Scientist: The target is proteasome assembly chaperone 4 from Glomeromycetes: MPSEPTTPLCKVYNSTHLFINQKVLFQITTFEDSAFIWVGVAENEVLGNLAVAMPPISSRNNNNNIKASATTILTKDLTETSKQFGQKLATKFKKQFFVSFNLPSNADQMMFSFAEKKVISMINEIWIP

The starting design is a 63-residue minibinder: SKEEEIEILKMVIKQLEIFLKVFEKYQNGEMRNVYKNQIKSLKEVLKDLKKKLKEVEKELKSS

How does it sit?

Colleague: Two helices lie against a largely nonpolar face of the target's strands. The first covers target F31, F36 and F98; the second reaches target W38, E45, L47, I73 and L74. All structures and binding effects here are computed, not measured.

Scientist: The first mutant has S41A and L42Y. Binder S41 hydrogen-bonds to the backbone of target L47, while binder L42 has no steady partner. What happens?

Colleague: It is predicted to impair binding. The tyrosine reaches target F36 and L47, but alanine loses the hydrogen bond, and the first helix loses some aromatic contacts. Either substitution could be responsible.

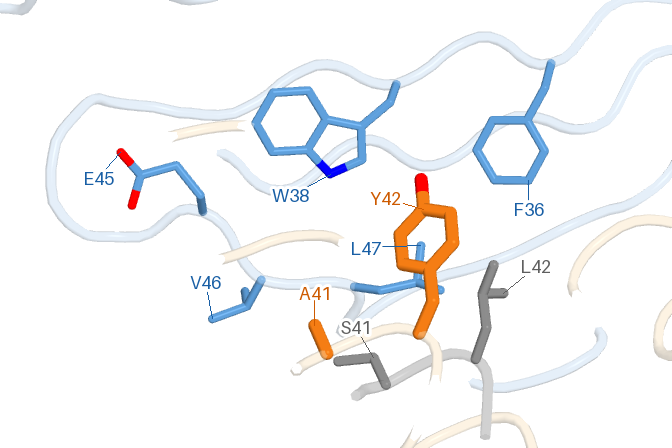
S41A and L42Y near target F36 and L47, with old side chains gray, new ones orange and target residues blue. Here and below, any dashes link polar atoms that lie close in one sampled model; the discussion ignores those that don't recur across predictions.

Scientist: What about V22H, K25Q and N37K? The old residues respectively contact target C10 and F31, graze T7, and hydrogen-bond to E45's backbone.

Colleague: The predicted effect is strongly negative, although histidine bonds to target P8's backbone and lysine forms a salt bridge with E45. Burying polar histidine may cost more than these bonds return.

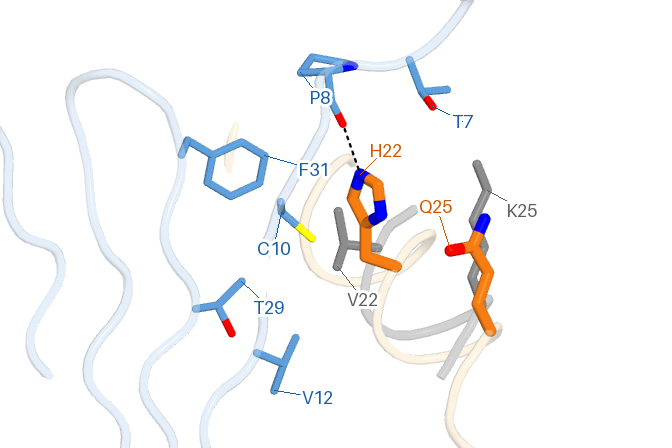
V22H and K25Q near target T7, P8, C10 and F31.

Scientist: And V34G with N37Y? The valine rests on target W38 and E45, beside the asparagine's contact.

Colleague: This is computed to be highly unfavorable, with no reliable binding arrangement. Glycine removes packing and tends to weaken helices, while tyrosine may crowd the loop.

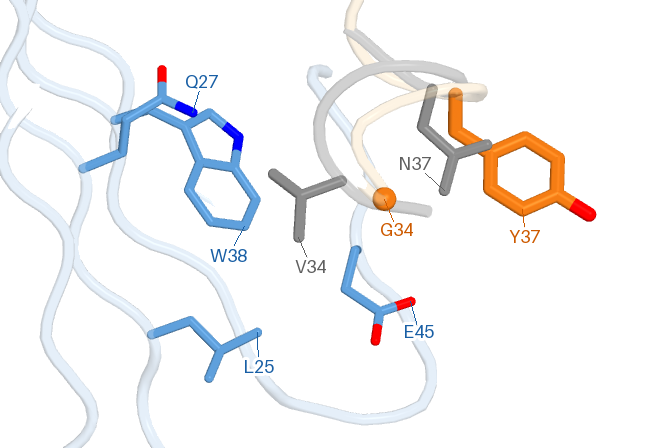
V34G and N37Y, laid onto the earlier design's pose, near target W38 and E45.

Scientist: V12Q and S41L replace binder residues touching target I73 and L47, respectively. How do they fare?

Colleague: The mutant is predicted to bind far more weakly. Its placement is uncertain, so I can only suspect lost nonpolar packing at 12 or excess bulk at 41.

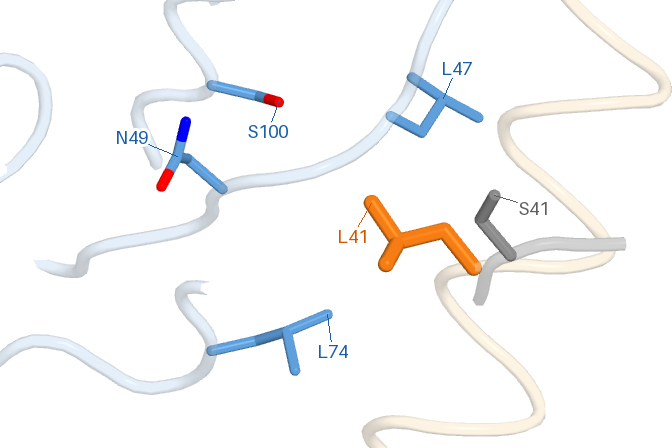
S41L near target L47 and L74.

Scientist: Take F23T and Q38V. The phenylalanine lies on target F36; the glutamine bonds to target Q27 and touches W38 and L47.

Colleague: They are predicted to impair binding greatly. Threonine only brushes Q27, and valine keeps just W38. Two shorter side chains probably leave this patch underfilled and Q27 short of a partner.

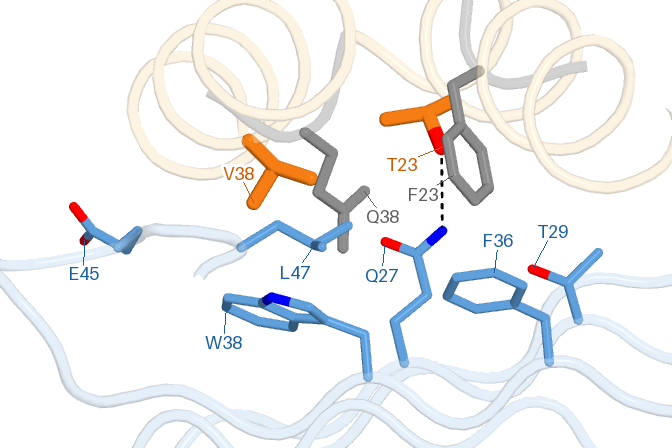
Q38V and F23T near target Q27, F36 and W38.

Scientist: What about F23Q and Q38I, replacing those same residues?

Colleague: The predicted effect is positive, and this becomes the reference for subsequent comparisons. Binder Q23 takes over the bond to target Q27, while I38 sits against W38. The pair plausibly works by trading polar and nonpolar roles, with more reach than threonine and valine.

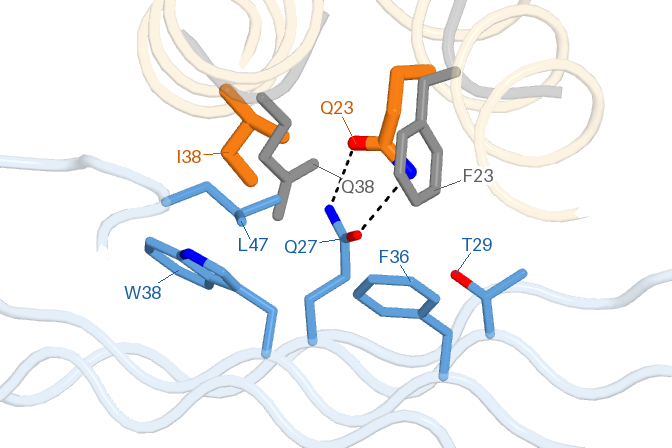
Q38I and F23Q near target Q27, F36 and W38.

Scientist: On that reference, what do I8F and V22H do? The isoleucine grazes target I73, and the valine touches C10.

Colleague: Together they are computed to be unfavorable. Phenylalanine reaches target V52 and T71, and histidine adds F31, but binder V45 loses target L74. Histidine is again a suspect.

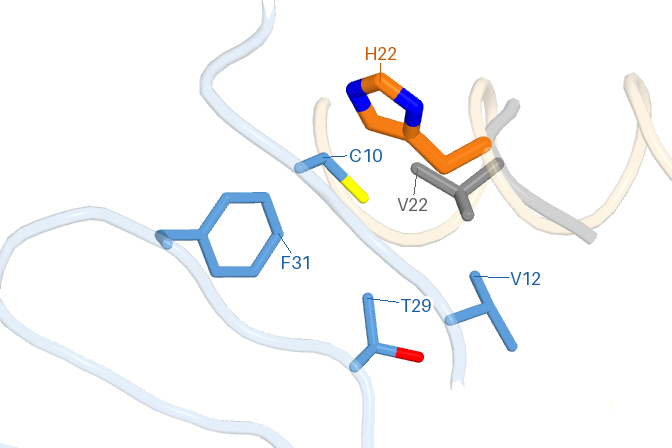
V22H near target C10 and F31.

Scientist: Suppose V22H, at that C10 contact, comes with K2L, which replaces a lysine with no steady partner.

Colleague: That mutant is predicted to bind much more weakly. Leucine makes no lasting contact, while histidine touches target C10 and F31, making it the likelier cause.

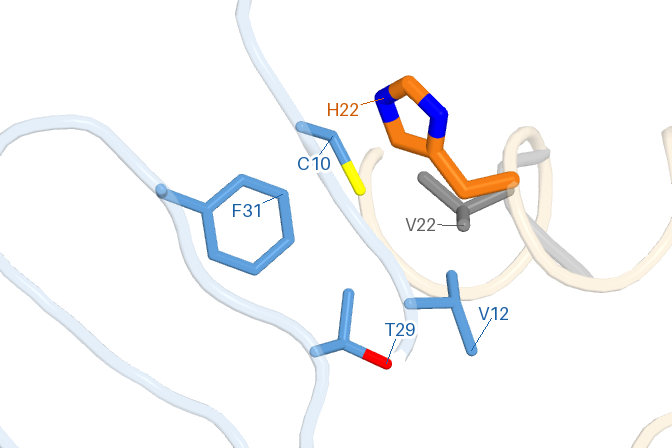
V22H beside target C10, V12, T29 and F31.

Scientist: How about Y26M, M31A and I38Y? The original residues rest on target V12, N14 and W38, respectively.

Colleague: The predicted effect is negative. Methionine keeps V12, and tyrosine adds L47 and a backbone bond with E45, but alanine loses N14. That loss, or tyrosine's bulk, may outweigh the gains.

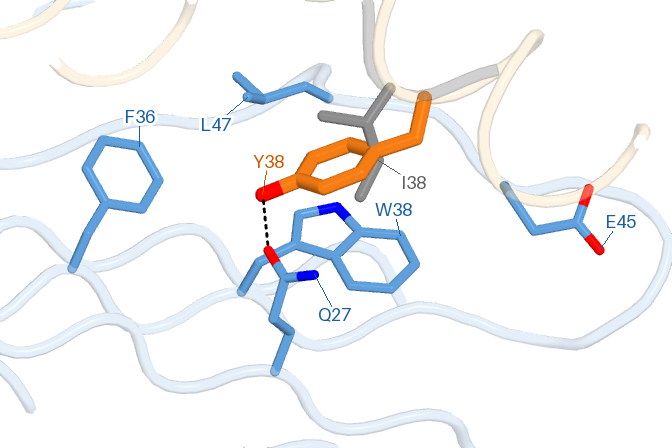
I38Y near target W38, E45 and L47.

Scientist: And Q15K, N37D and L49I? Their predecessors contact target F98, E45 and I73, in that order.

Colleague: They are predicted to impair binding. Lysine gains bonds to target S34 and Q96, and isoleucine keeps I73. Aspartate, however, puts a negative charge beside E45, so repulsion is a plausible cause.

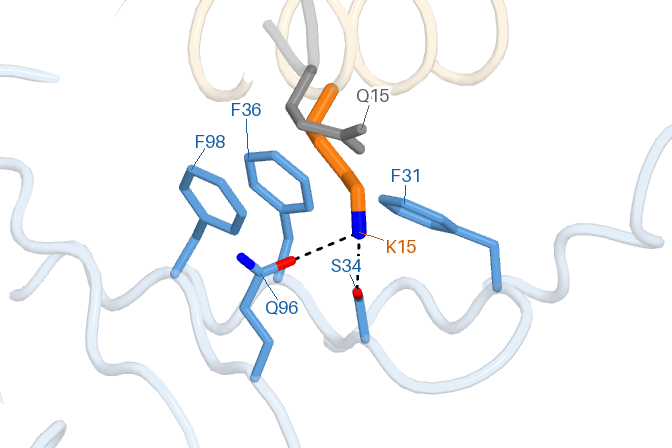
Q15K near target S34, Q96 and F98.

Scientist: What of K14R with V22H? The lysine has no steady partner, and the valine touches target C10.

Colleague: This is computed to be very unfavorable. Arginine finds no partner, and histidine keeps C10. The contacts don't explain it, but four setbacks sharing V22H suggest that histidine suits this site poorly.

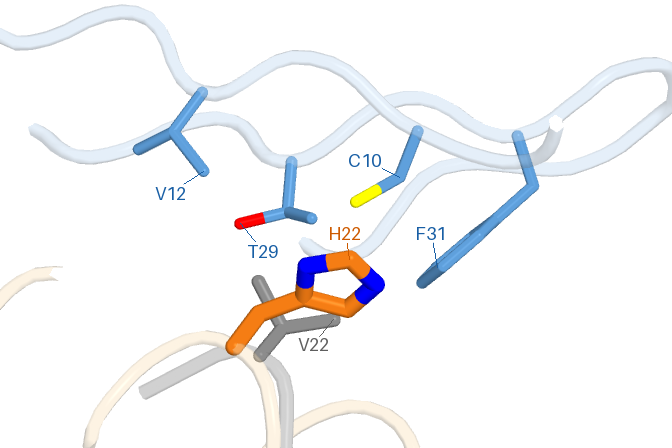
V22H near target C10 and T29.

Scientist: Consider I8F, Q23K and N37A. The isoleucine grazes target I73, the glutamine bonds to Q27, and the asparagine bonds to E45.

Colleague: The mutant is predicted to bind far more tightly and becomes the reference. Phenylalanine covers target V52 and T71. Lysine bonds to Q27 and T29 while lying along F36, a role suited to its long carbon chain and charged tip. Alanine, which favors helices, fits against E45 and V46. Any of the three may contribute.

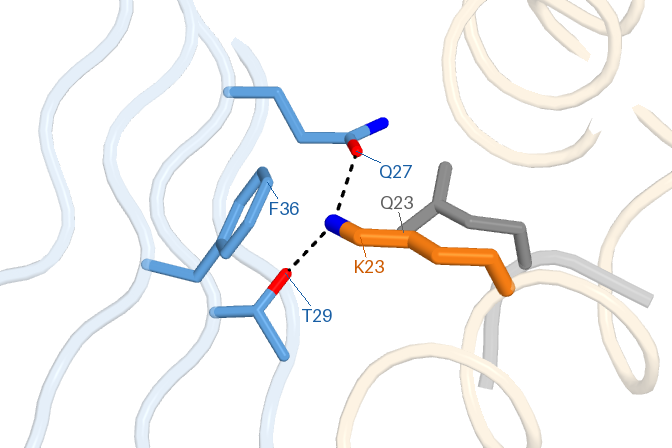
Q23K near target Q27, T29 and F36.

Scientist: From there, what about M31Q and I38Y? The methionine touches target N14 and L25; the isoleucine touches F36, W38 and L47.

Colleague: The predicted effect is strongly negative. Tyrosine bonds to target Q27, but glutamine loses both contacts, and binder V34 leaves target W38. Both I38Y mutants also remove M31, so crowding and lost methionine packing can't be separated.

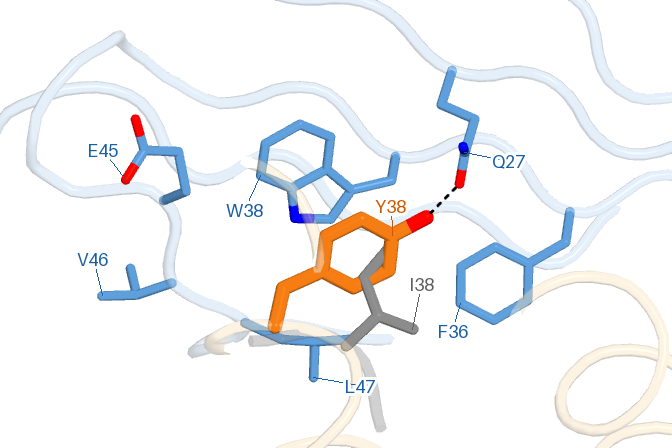
I38Y near target Q27, W38 and L47.

Scientist: And E3K, M11N and K61A? Only the methionine has a steady partner, target M54.

Colleague: Predicted binding is about the same, and the reference stays. Asparagine bonds to target Q96, perhaps offsetting the lost packing. The other two make no lasting contact.

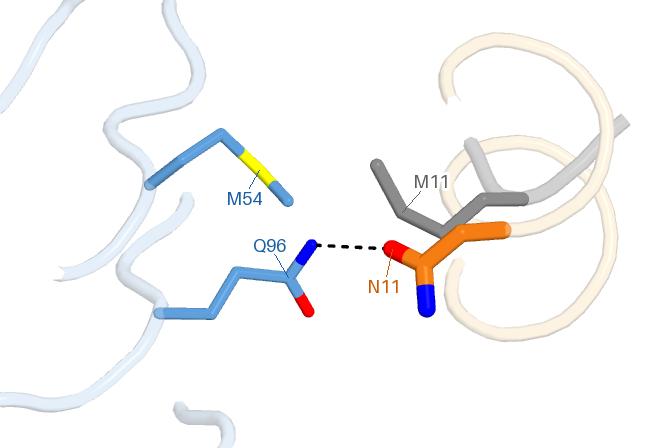
M11N near target M54 and Q96.

Scientist: What if M11N, at the M54 contact, joins K14R and Y35N? The lysine is unpartnered, while the tyrosine packs against target Q27 and bonds to it.

Colleague: The computed effect is roughly neutral, so nothing carries forward. Binder N11 again finds target Q96, and arginine skims F31. Binder N35 keeps the Q27 bond, which may matter more than the ring.

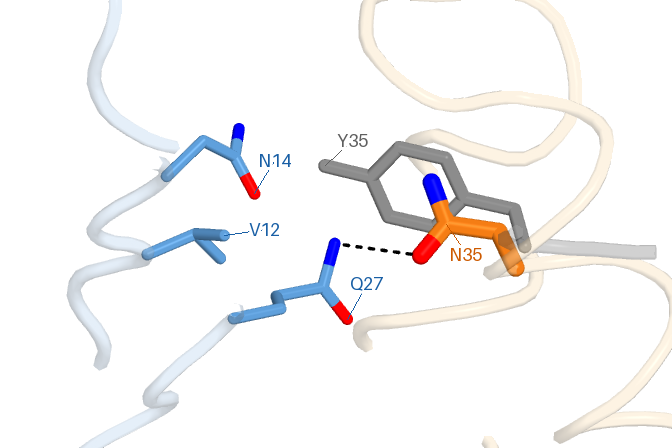
Y35N near target N14 and Q27.

Scientist: How do K2L, N28K and S41V fare? Only the serine has a steady contact, including its bond to target L47's backbone.

Colleague: Predicted binding hardly changes, leaving the reference in place. The first two remain unpartnered. Valine loses the bond but still packs against L47, so compact nonpolar contact may substitute for it.

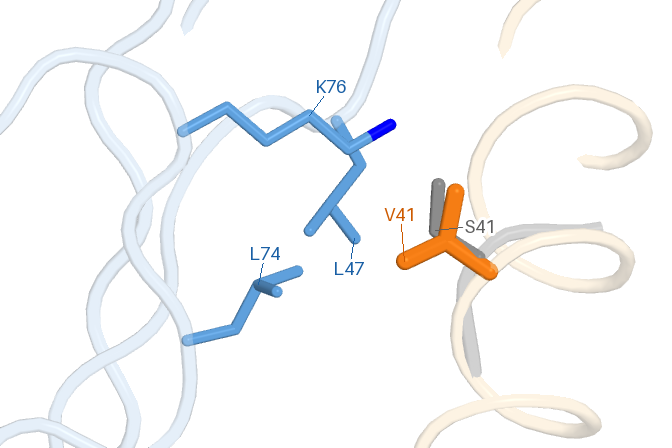
S41V near target L47, L74 and K76.

Scientist: And M11N with K25E and R32P? The methionine touches target M54; the others have no steady partners.

Colleague: The predicted effect is again about neutral. Asparagine bonds to target Q96, and the others stay off the interface. Proline is perhaps tolerated because it sits at the second helix's start.

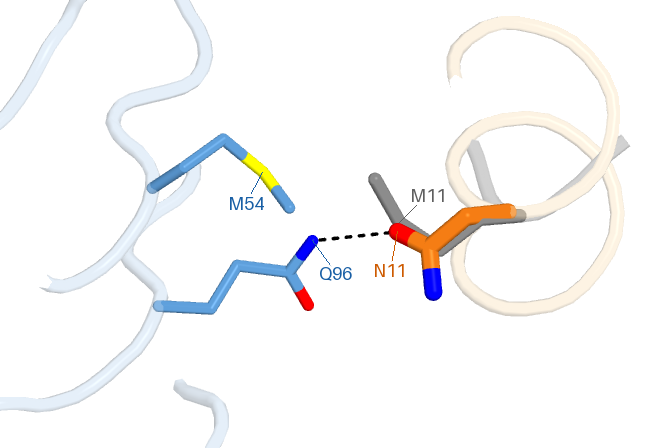
M11N beside target M54 and Q96.

Scientist: Which design is best overall?

Colleague: The reference carrying I8F, F23K, N37A and Q38I relative to the start. It is predicted to bind far more tightly, with a confidently modelled interface: SKEEEIEFLKMVIKQLEIFLKVKEKYQNGEMRNVYKAIIKSLKEVLKDLKKKLKEVEKELKSS

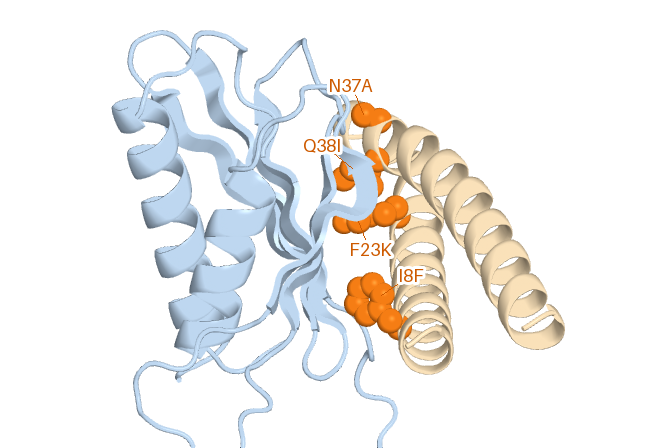
The final complex, with target pale blue, binder pale orange and side chains that differ from the start as orange spheres.

Scientist: So what does this target want from a binder?

Colleague: The predictions favor a nonpolar core, with binder L16 and F19 on target F36 and F98, I38 against W38 and L47, and V45 and L49 on L74 and I73. Binder F8 extends that coverage to target V52 and T71. They also favor a long hydrogen-bond donor at 23 for target Q27 and T29, a small uncharged residue at 37, and retaining binder V22, M31 and V34. Position 11 tolerates asparagine, as does 35, and 41 accepts serine or valine.

The warnings all come from combined substitutions: avoid histidine at 22, glycine at 34, tyrosine at 38, shortening both 23 and 38, and negative charge beside target E45. Extra contacts alone do not guarantee tighter predicted binding.